# A nanobody against a clostridial L7Ae-like protein

The surface this nanobody covered was mostly one exposed, largely hydrophobic face of a helix, plus the edge of a neighbouring strand. It belongs to the 50S ribosomal protein L7Ae-like protein from Clostridia, and the sequence used may be just one domain of it.

Target: MESLKTAKKVVGCKQTRRAIQEGRASVLFLADDADPMLTAPLALEATMQGIEIVRAPTMTALGRHCGISVSAACAAIVR

Starting nanobody: QVQLQESGGGLVQAGGSLRLSCAASGTISIFNLMGWYRQAPGKERELVAGITSSGSTKYADSVKSRFTISRDNAKNTVYLQMNSLKPEDTAVYYCAAVRLSGRISAYWGQGTQVTVSS

Predicted complex (target, then binder):
């Protein structure tokens, strides 16, 4: 989680989905309190591609770890 | 280990209907989301319809009002009723399920071909 602040990343489910689809994502981050209709499809795709999934307890915590002032449901480290 | 088996695919004329079934080898109440994805030749796999454990549903815009997802917990089966089928609906349809609690687990069926002729 601490490396997420300085990593090359995308934040938000639309950008994260695109990164996964394009094969650019190396780690997927999902907030446990996010709407499963948003996060579950990403988990499905990530598991299929063998992408590591890391959970954050809340959207607030994930946003903080990304170094942004707002909450986030999902994020990904990208190449 | 849960297995998903699709059935109900086939060839149908435009305007027709098909009902897809996805039978699970175990209880489906544990999944945060079950749903149907489709993949047409040369395209990426896309979510068609999803249903949560609470019964909330979501549909792709291209199928809204024509397709209905439902589930039967007693039979451990999820259904996709496809009405007013169009040639653009031609694809392999995959059942998928994901559990987000505890260890994240994801399952896919083998797929069933749906072909809509004009």
């Amino acid at each position: 989680m601490e490396s997420l602040k300085t990593a090359k990343k995308v934040v938000g489910c639309k950008q994260t989905r695109r990164a996964i689809q394009e094969g650019r994502a190396s780690v997927l981050f999902l907030a446990d309190d996010a709407d499963p209709m948003l996060t579950a499809p990403l988990a499905l795709e990530a598991t299929m591609q063998g992408i590591e999934i890391v959970r954050a307890p809340t959207m607030t915590a994930l946003g903080r770890h990304c170094g942004i002032s707002v909450s986030a449901a999902c994020a990904a480290i990208v190449r | 280990q849960v297995q998903l088996q699709e059935s109900g695919g086939g060839l149908v004329q435009a305007g027709g209907s098909l009902r897809l079934s996805c039978a699970a080898s175990g209880t489906i109440s544990i999944f945060n989301l079950m749903g149907w994805y489709r993949q047409a030749p040369g395209k990426e796999r896309e979510l068609v319809a999803g249903i949560t454990s609470s019964g909330s549903t979501k549909y792709a815009d291209s199928v809204k009002s024509r397709f209905t997802i439902s589930r039967d917990n007693a039979k451990n089966t999820v259904y996709l009723q496809m009405n007013s089928l169009k040639p653009e609906d031609t694809a392999v349809y995959y059942c998928a399920a994901v559990r987000l609690s505890g260890r994240i687990s994801a399952y896919w069926g083998q797929g069933t071909q749906v072909t809509v002729s004009s």

Numbering runs sequentially along each chain and follows no antibody scheme. All structures and binding effects here were predicted by computer, not measured in a lab.

The binder's CDR1, CDR2, CDR3 and framework all met the target helix, from P36 to M48, while CDR3 also reached strand residues I53 and R55. Each mutant was compared with its parent, the best design up to that point. Mutations are always in the binder.

## The loops around target M37 and R55

The first mutant combined L33->R and T52->V. L33 had rested on target M37, A40 and P41, and T52 had grazed M37. With these mutations, predicted binding weakened. Arginine kept those contacts and hydrogen-bonded to the backbone of target M37, while valine covered P36 and M37. Placing a charge on this greasy patch may have cost more than the bond repaid.

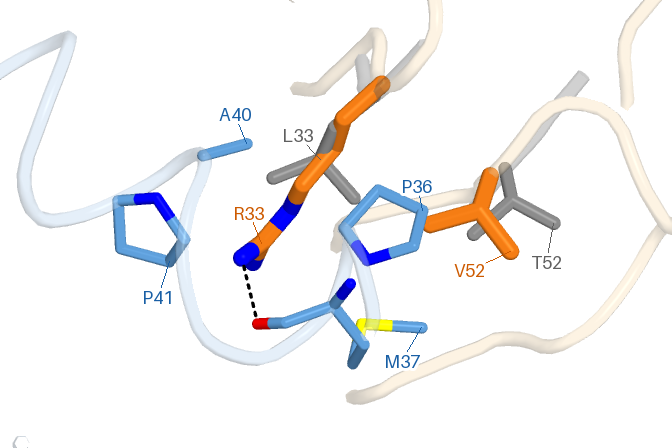
L33->R and T52->V beside target P36, M37, A40 and P41, with old side chains gray, new ones orange and target residues blue. In every panel, a dashed line is a polar contact in that particular model; the text goes by what most predictions agree on, which may be fewer bonds.

Next came T57->N, G102->H and A106->S. T57 had brushed target M37, G102's backbone had bonded to target R55, and A106 had sat on target L44 and T47. As a result of these changes, computed affinity decreased. The R55 bond survived, and serine added a hydrogen bond to target T47. A hydroxyl may be a poor neighbour for leucine, though it wasn't tested alone.

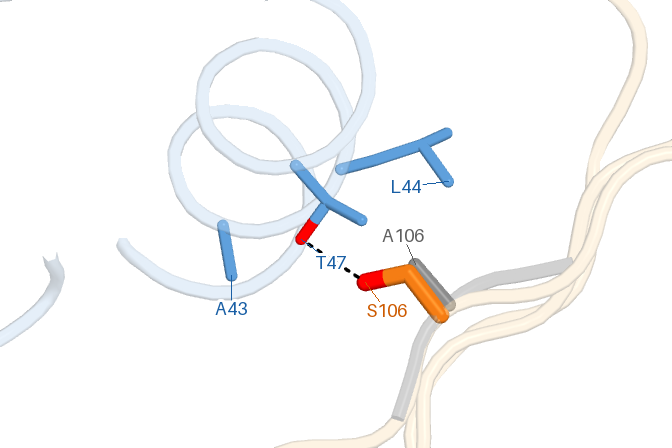
A106->S with target A43, L44 and T47.

Let's talk about K58->L, L100->Q and G102->E. K58 had leaned on target M37 and L100 on target P36 and A40, and the backbones of L100 and G102 had bonded to target R55. The trio badly hurt predicted binding, leaving no reliable pose. Losing the nonpolar side chain at 100 was one plausible cause.

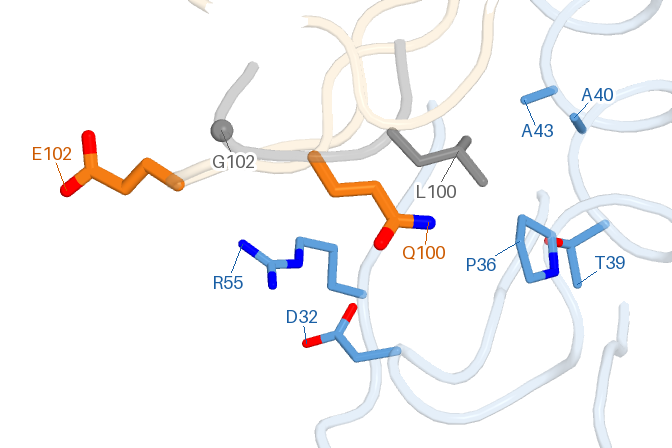
L100->Q and G102->E near target D32, P36, A40 and R55.

G50->Q and A97->R altered residues that had only skimmed target M37 and L44, respectively, while L100->R replaced the leucine on target P36 and A40. With these three, modelled binding weakened sharply, and the binder couldn't be placed with confidence. All were long polar side chains, which could have crowded the interface or disturbed the loops.

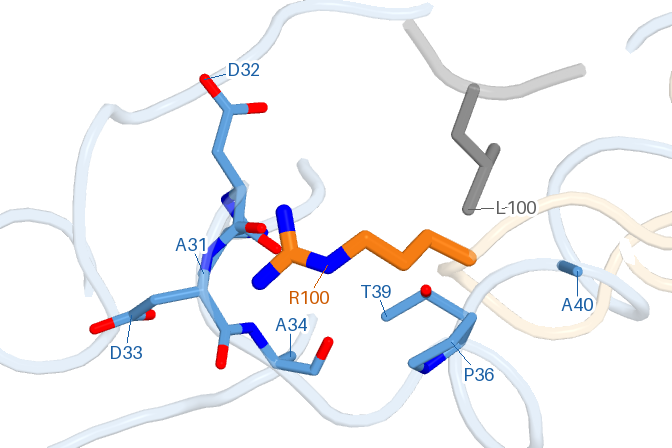
L100->R, laid onto the parent's pose, near target D32, P36 and A40.

N32->D, L33->T and T52->K came together. L33 had covered target M37, A40 and P41, whereas N32 and T52 had just grazed target P36 and M37. Predicted affinity fell steeply as a result, and no trustworthy complex emerged. Threonine is shorter and more polar than leucine, so it may have left the helix poorly covered.

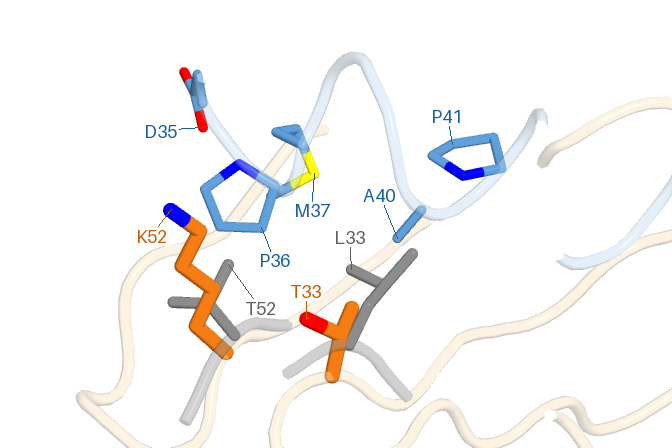
L33->T and T52->K, laid onto the parent's pose, by target P36, M37, A40 and P41.

## CDR3 and the strand edge

Consider G102->N, at a backbone partner of target R55, with Y107->F, which was at the fringe of target L44. The pair hurt predicted binding. Asparagine kept the backbone bond and binder S101 gained one, but binder L100 lost both its bond to R55 and its contact with target A40. Replacing a flexible glycine may have reshaped the loop.

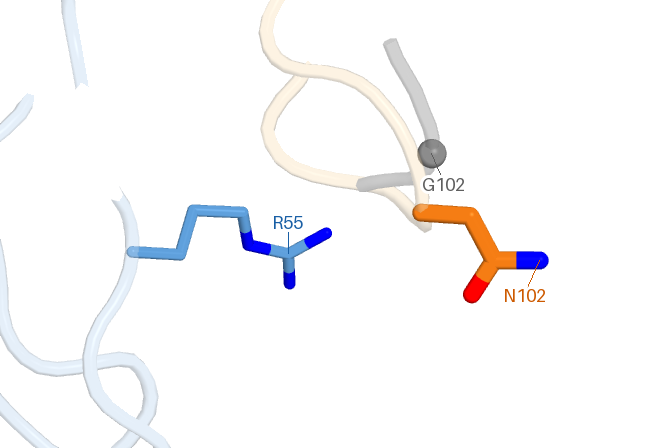
G102->N next to target R55.

K58->V and I104->Q replaced residues that had lain against target M37 and against target I53 and R55, respectively. With both, computed binding weakened. The pose shifted: valine met target P41, glutamine kept only I53, and binder L100 moved onto the strand. Binder L33 left target M37 and P41, and binder V98 left A40, so the loss probably reflected a looser hold on the helix.

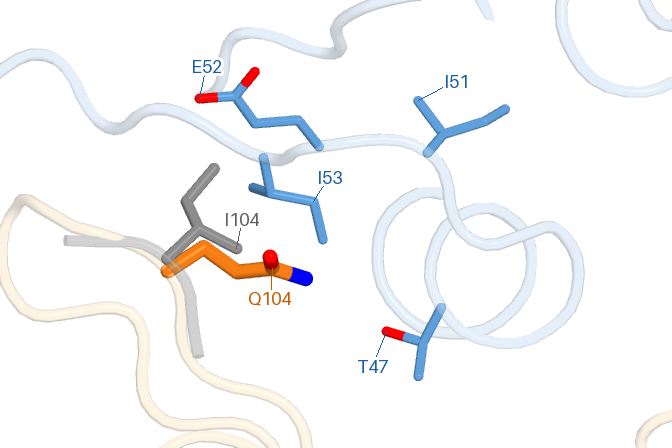
I104->Q near target T47 and I53, with the parent laid onto the new pose.

L100->D changed the leucine on target P36 and A40, and Y107->L changed a marginal neighbour of target L44. As a result, expected affinity dropped heavily, with no credible pose. This was another polar replacement at 100, suggesting that the backbone bond there needed support from a hydrophobic side chain.

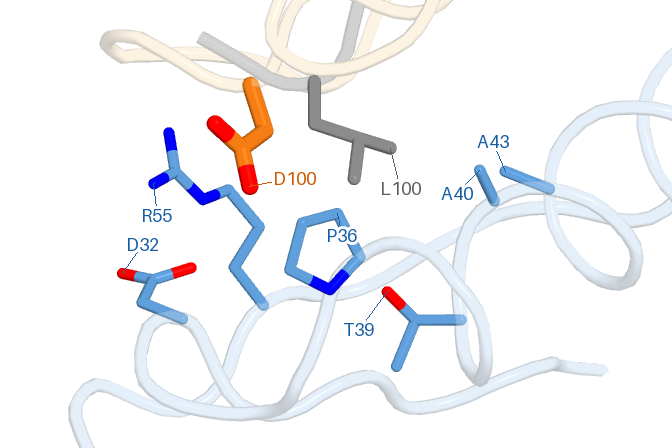
L100->D near target D32, P36, A40 and R55.

## The face of the helix

Take T52->P and V98->D. T52 had lightly touched target M37, and V98 had sat on target A40 and L44. These mutations severely hurt predicted binding, and the model found no convincing arrangement. Burying a carboxylate against alanine and leucine is usually costly, though proline could also have distorted CDR2.

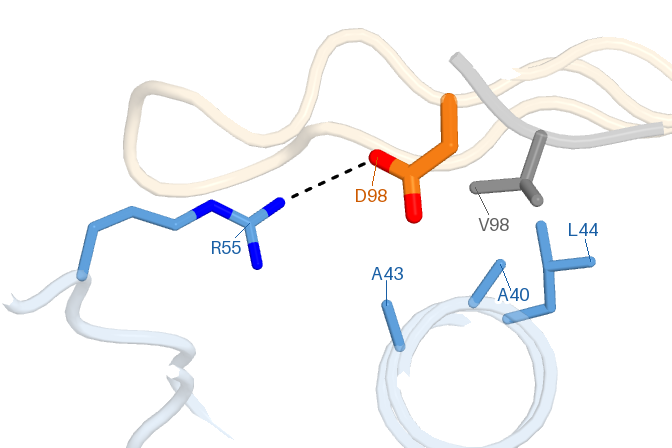
V98->D among target A40, A43, L44 and R55.

The next mutant carried L33->W, S101->P and A106->V. L33 had contacted target M37, A40 and P41, S101 had brushed target R55, and A106 had met target L44 and T47. With this set, predicted binding improved greatly, and the mutant became the parent. Tryptophan extended its reach to target P36 and L44, and valine added A43. Proline stayed peripheral but may have stiffened CDR3. Fuller hydrophobic coverage of the helix was the likely benefit, although no single mutation could be credited.

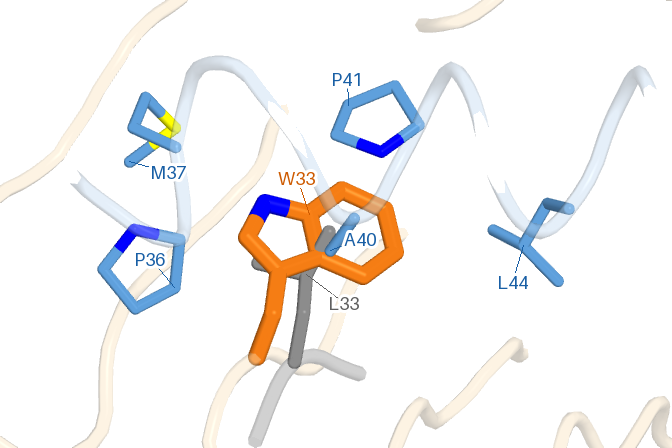
L33->W against target P36, M37, A40, P41 and L44.

G50->R and S56->T, both at the edge of target M37, were joined by Y107->F at the edge of target L44. As a result of these mutations, computed affinity plunged, and no dependable pose remained. Arginine was much the largest change, and there may have been no room for it.

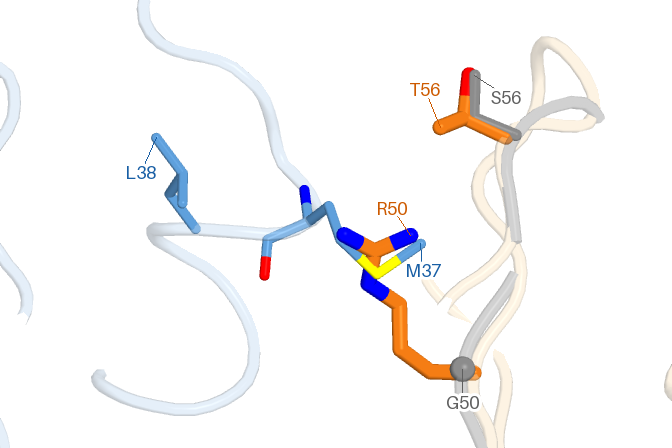
G50->R and S56->T, laid onto the parent's pose, near target M37 and L38.

Now for A97->V and V98->L. A97 had scarcely reached target L44, while V98 had pressed on target A40 and L44. They did great harm to predicted binding, leaving the placement uncertain. Both were conservative changes, and without a pose the contacts offered no explanation.

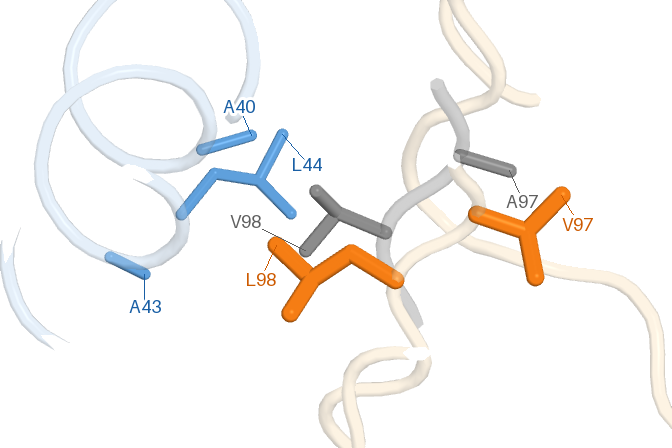
V98->L and A97->V near target A40, A43 and L44.

G102->D altered the backbone partner of target R55, and V106->I enlarged the residue on target A43, L44 and T47. With these two, modelled binding held about steady, so the parent stayed. Both positions kept their contacts, and binder L47 picked up target P41. Apparently position 106 could take one more carbon, and glycine wasn't essential at 102.

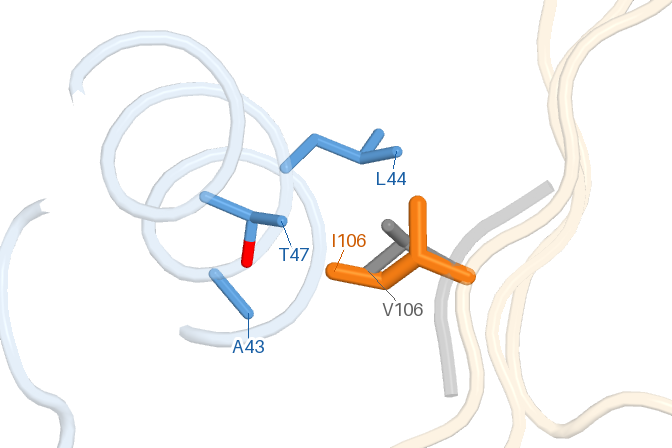
V106->I against target A43, L44 and T47.

## The rim near target P36 and M37

N32->D and K58->G replaced residues that, in this parent, lay on target P36 and M37, respectively. As a result, predicted affinity increased, and both mutations were carried forward. Each new residue made only faint contact, and binder W33 lost target P36. In the framework, however, binder Y37 gained packing and a hydrogen bond with target E45, and binder L47 reached target R17. Removing the long lysine may have let the framework settle closer, though neither mutation was tested alone.

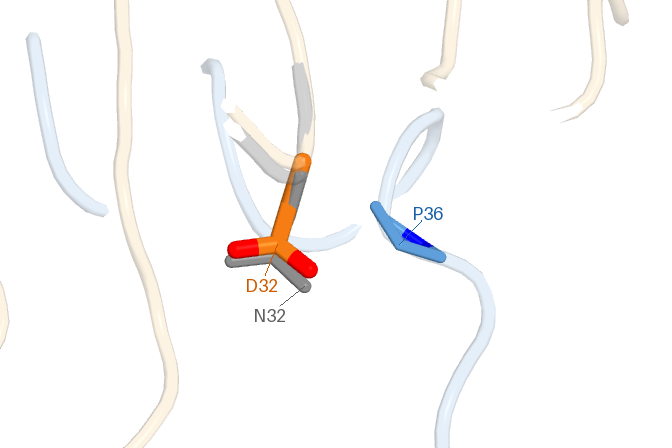
N32->D beside target P36.

Let's look at G50->E, T52->N and I104->G. G50 had grazed target M37, T52 had covered target P36 and M37, and I104 had leaned on target R55. Together they strongly hurt predicted binding. Glutamate pressed on M37, asparagine lost P36, and glycine hardly reached R55. The framework contacts with target E45 and R17 also vanished, perhaps because a side chain at 50 propped the surfaces apart.

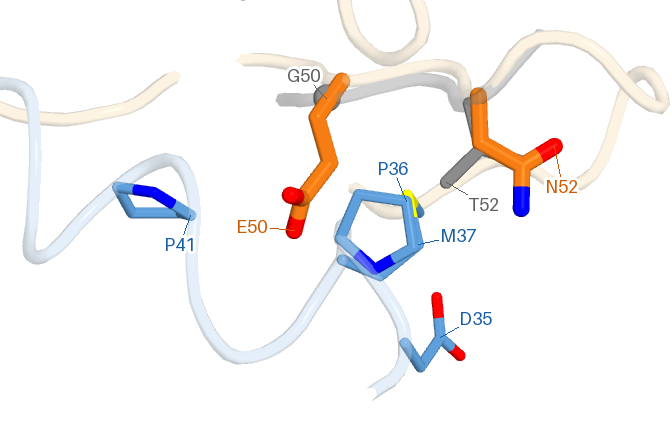
T52->N and G50->E near target P36, M37 and P41.

W33->M came with G50->L and G102->K. W33 had spanned target M37, A40, P41 and L44, G50 had skimmed M37, and G102 had bonded to target R55. With these mutations, computed binding weakened greatly. Methionine held only A40, leucine took over M37 and P41, and lysine kept the backbone bond. The contacts with target E45 and R17 were lost again. The two flexible chains apparently couldn't replace one broad ring.

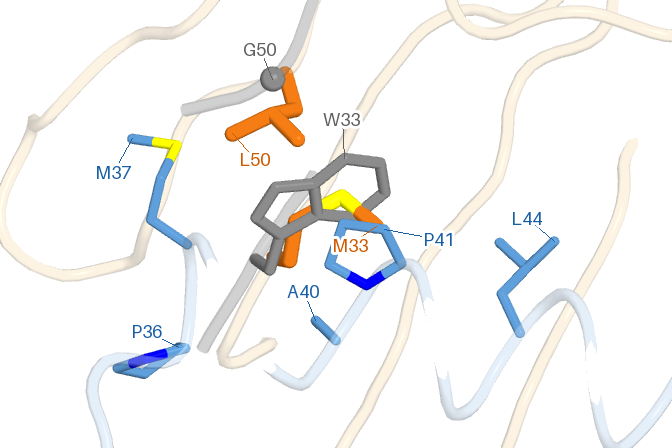
W33->M and G50->L against target M37, A40, P41 and L44.

D32->M and G50->Y changed residues that had been only just within reach of target P36 and M37. As a result, expected affinity fell a long way, with no reliable pose. Charged, polar, aliphatic and aromatic replacements at 50 had now all accompanied large losses, which pointed to a lack of space.

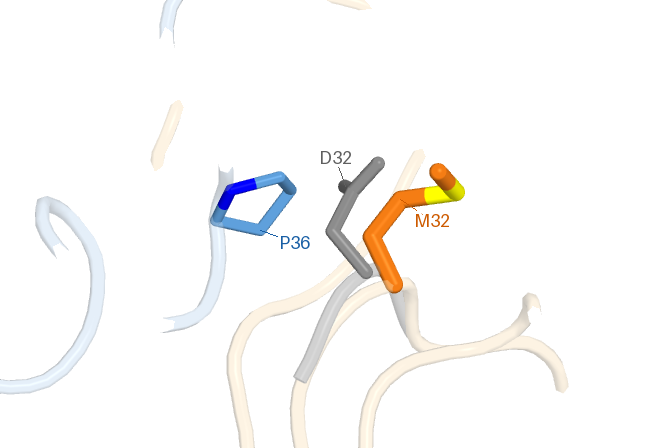
D32->M, laid onto the parent's pose, near target P36.

Then there were W33->V, L100->F and V106->F. W33 had covered the target helix from M37 to L44, L100 had touched target P36 and bonded to R55, and V106 had sat on target L44 and T47. The combination badly hurt predicted binding. Valine reached P36 but lost P41 and L44. The phenylalanines added A40 and A43, yet the framework again let go of target E45 and R17. Extra bulk in CDR3 evidently didn't make up for shrinking position 33, and may have been harmful itself.

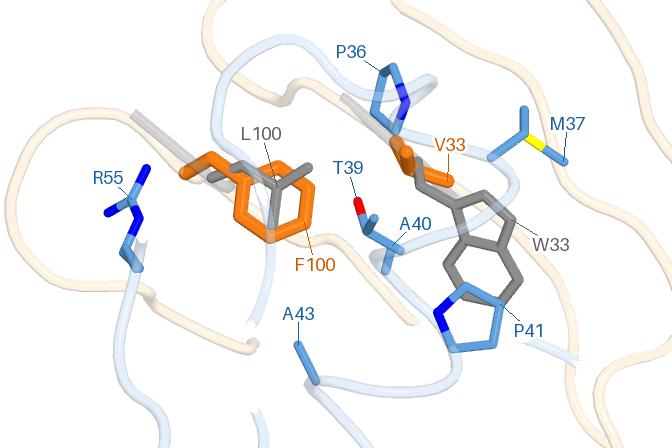
W33->V and L100->F near target P36, M37, A40, P41 and R55.

T52->V, G58->S and V98->Y were combined. T52 had rested on target P36 and M37, G58 had brushed M37, and V98 had contacted target A40 and L44. With these, predicted binding stayed about level, and the parent was kept. Valine preserved threonine's contacts and serine met M37. Tyrosine traded L44 for P36 and A43 and hydrogen-bonded to target R55. Binder W33 swapped target P41 for P36 and binder L47 lost target R17, so gains and losses probably cancelled.

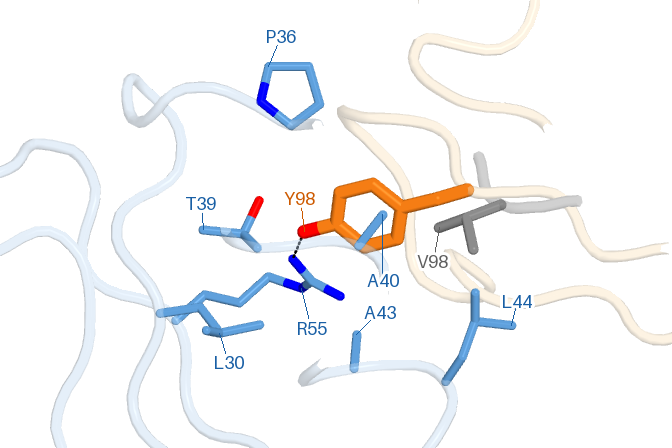
V98->Y among target P36, A40, A43, L44 and R55.

## The whole interface

The best design carried N32->D, L33->W, K58->G, S101->P and A106->V. It had a confidently modelled interface and was predicted to bind far better than the start.

Final nanobody: QVQLQESGGGLVQAGGSLRLSCAASGTISIFDWMGWYRQAPGKERELVAGITSSGSTGYADSVKSRFTISRDNAKNTVYLQMNSLKPEDTAVYYCAAVRLPGRISVYWGQGTQVTVSS

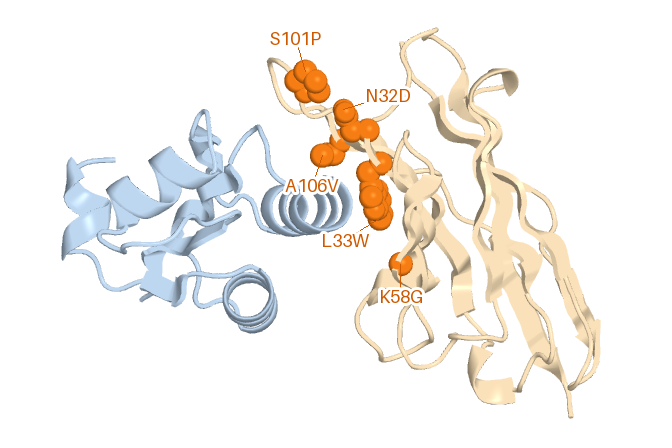
The final complex, with the target pale blue, the binder pale orange and side chains that differ from the start as orange spheres.

The predictions favored broad hydrophobic coverage of target M37, A40, P41 and L44, with tryptophan at binder position 33. Valine or isoleucine suited position 106, against target L44 and T47. Position 98 accepted valine or tyrosine, and 52 accepted threonine or valine. Framework residues completed the patch: binder W108 on target L44 and M48, binder Y37 bonding to target E45, and binder L47 on target R17 and P41.

At the strand, the models favored backbone hydrogen bonds from binder positions 100 and 102 to target R55, supported by leucine at 100 and isoleucine at 104. Near target M37, they favored leaving room, with glycine at 50 and glycine or serine at 58.

The predictions argued against any of the side chains tried at 50, small or charged residues at 33, aspartate at 98, polar residues at 100, and enlarging 97. Because mutations always came in groups, these preferences were inferred from patterns across mutants.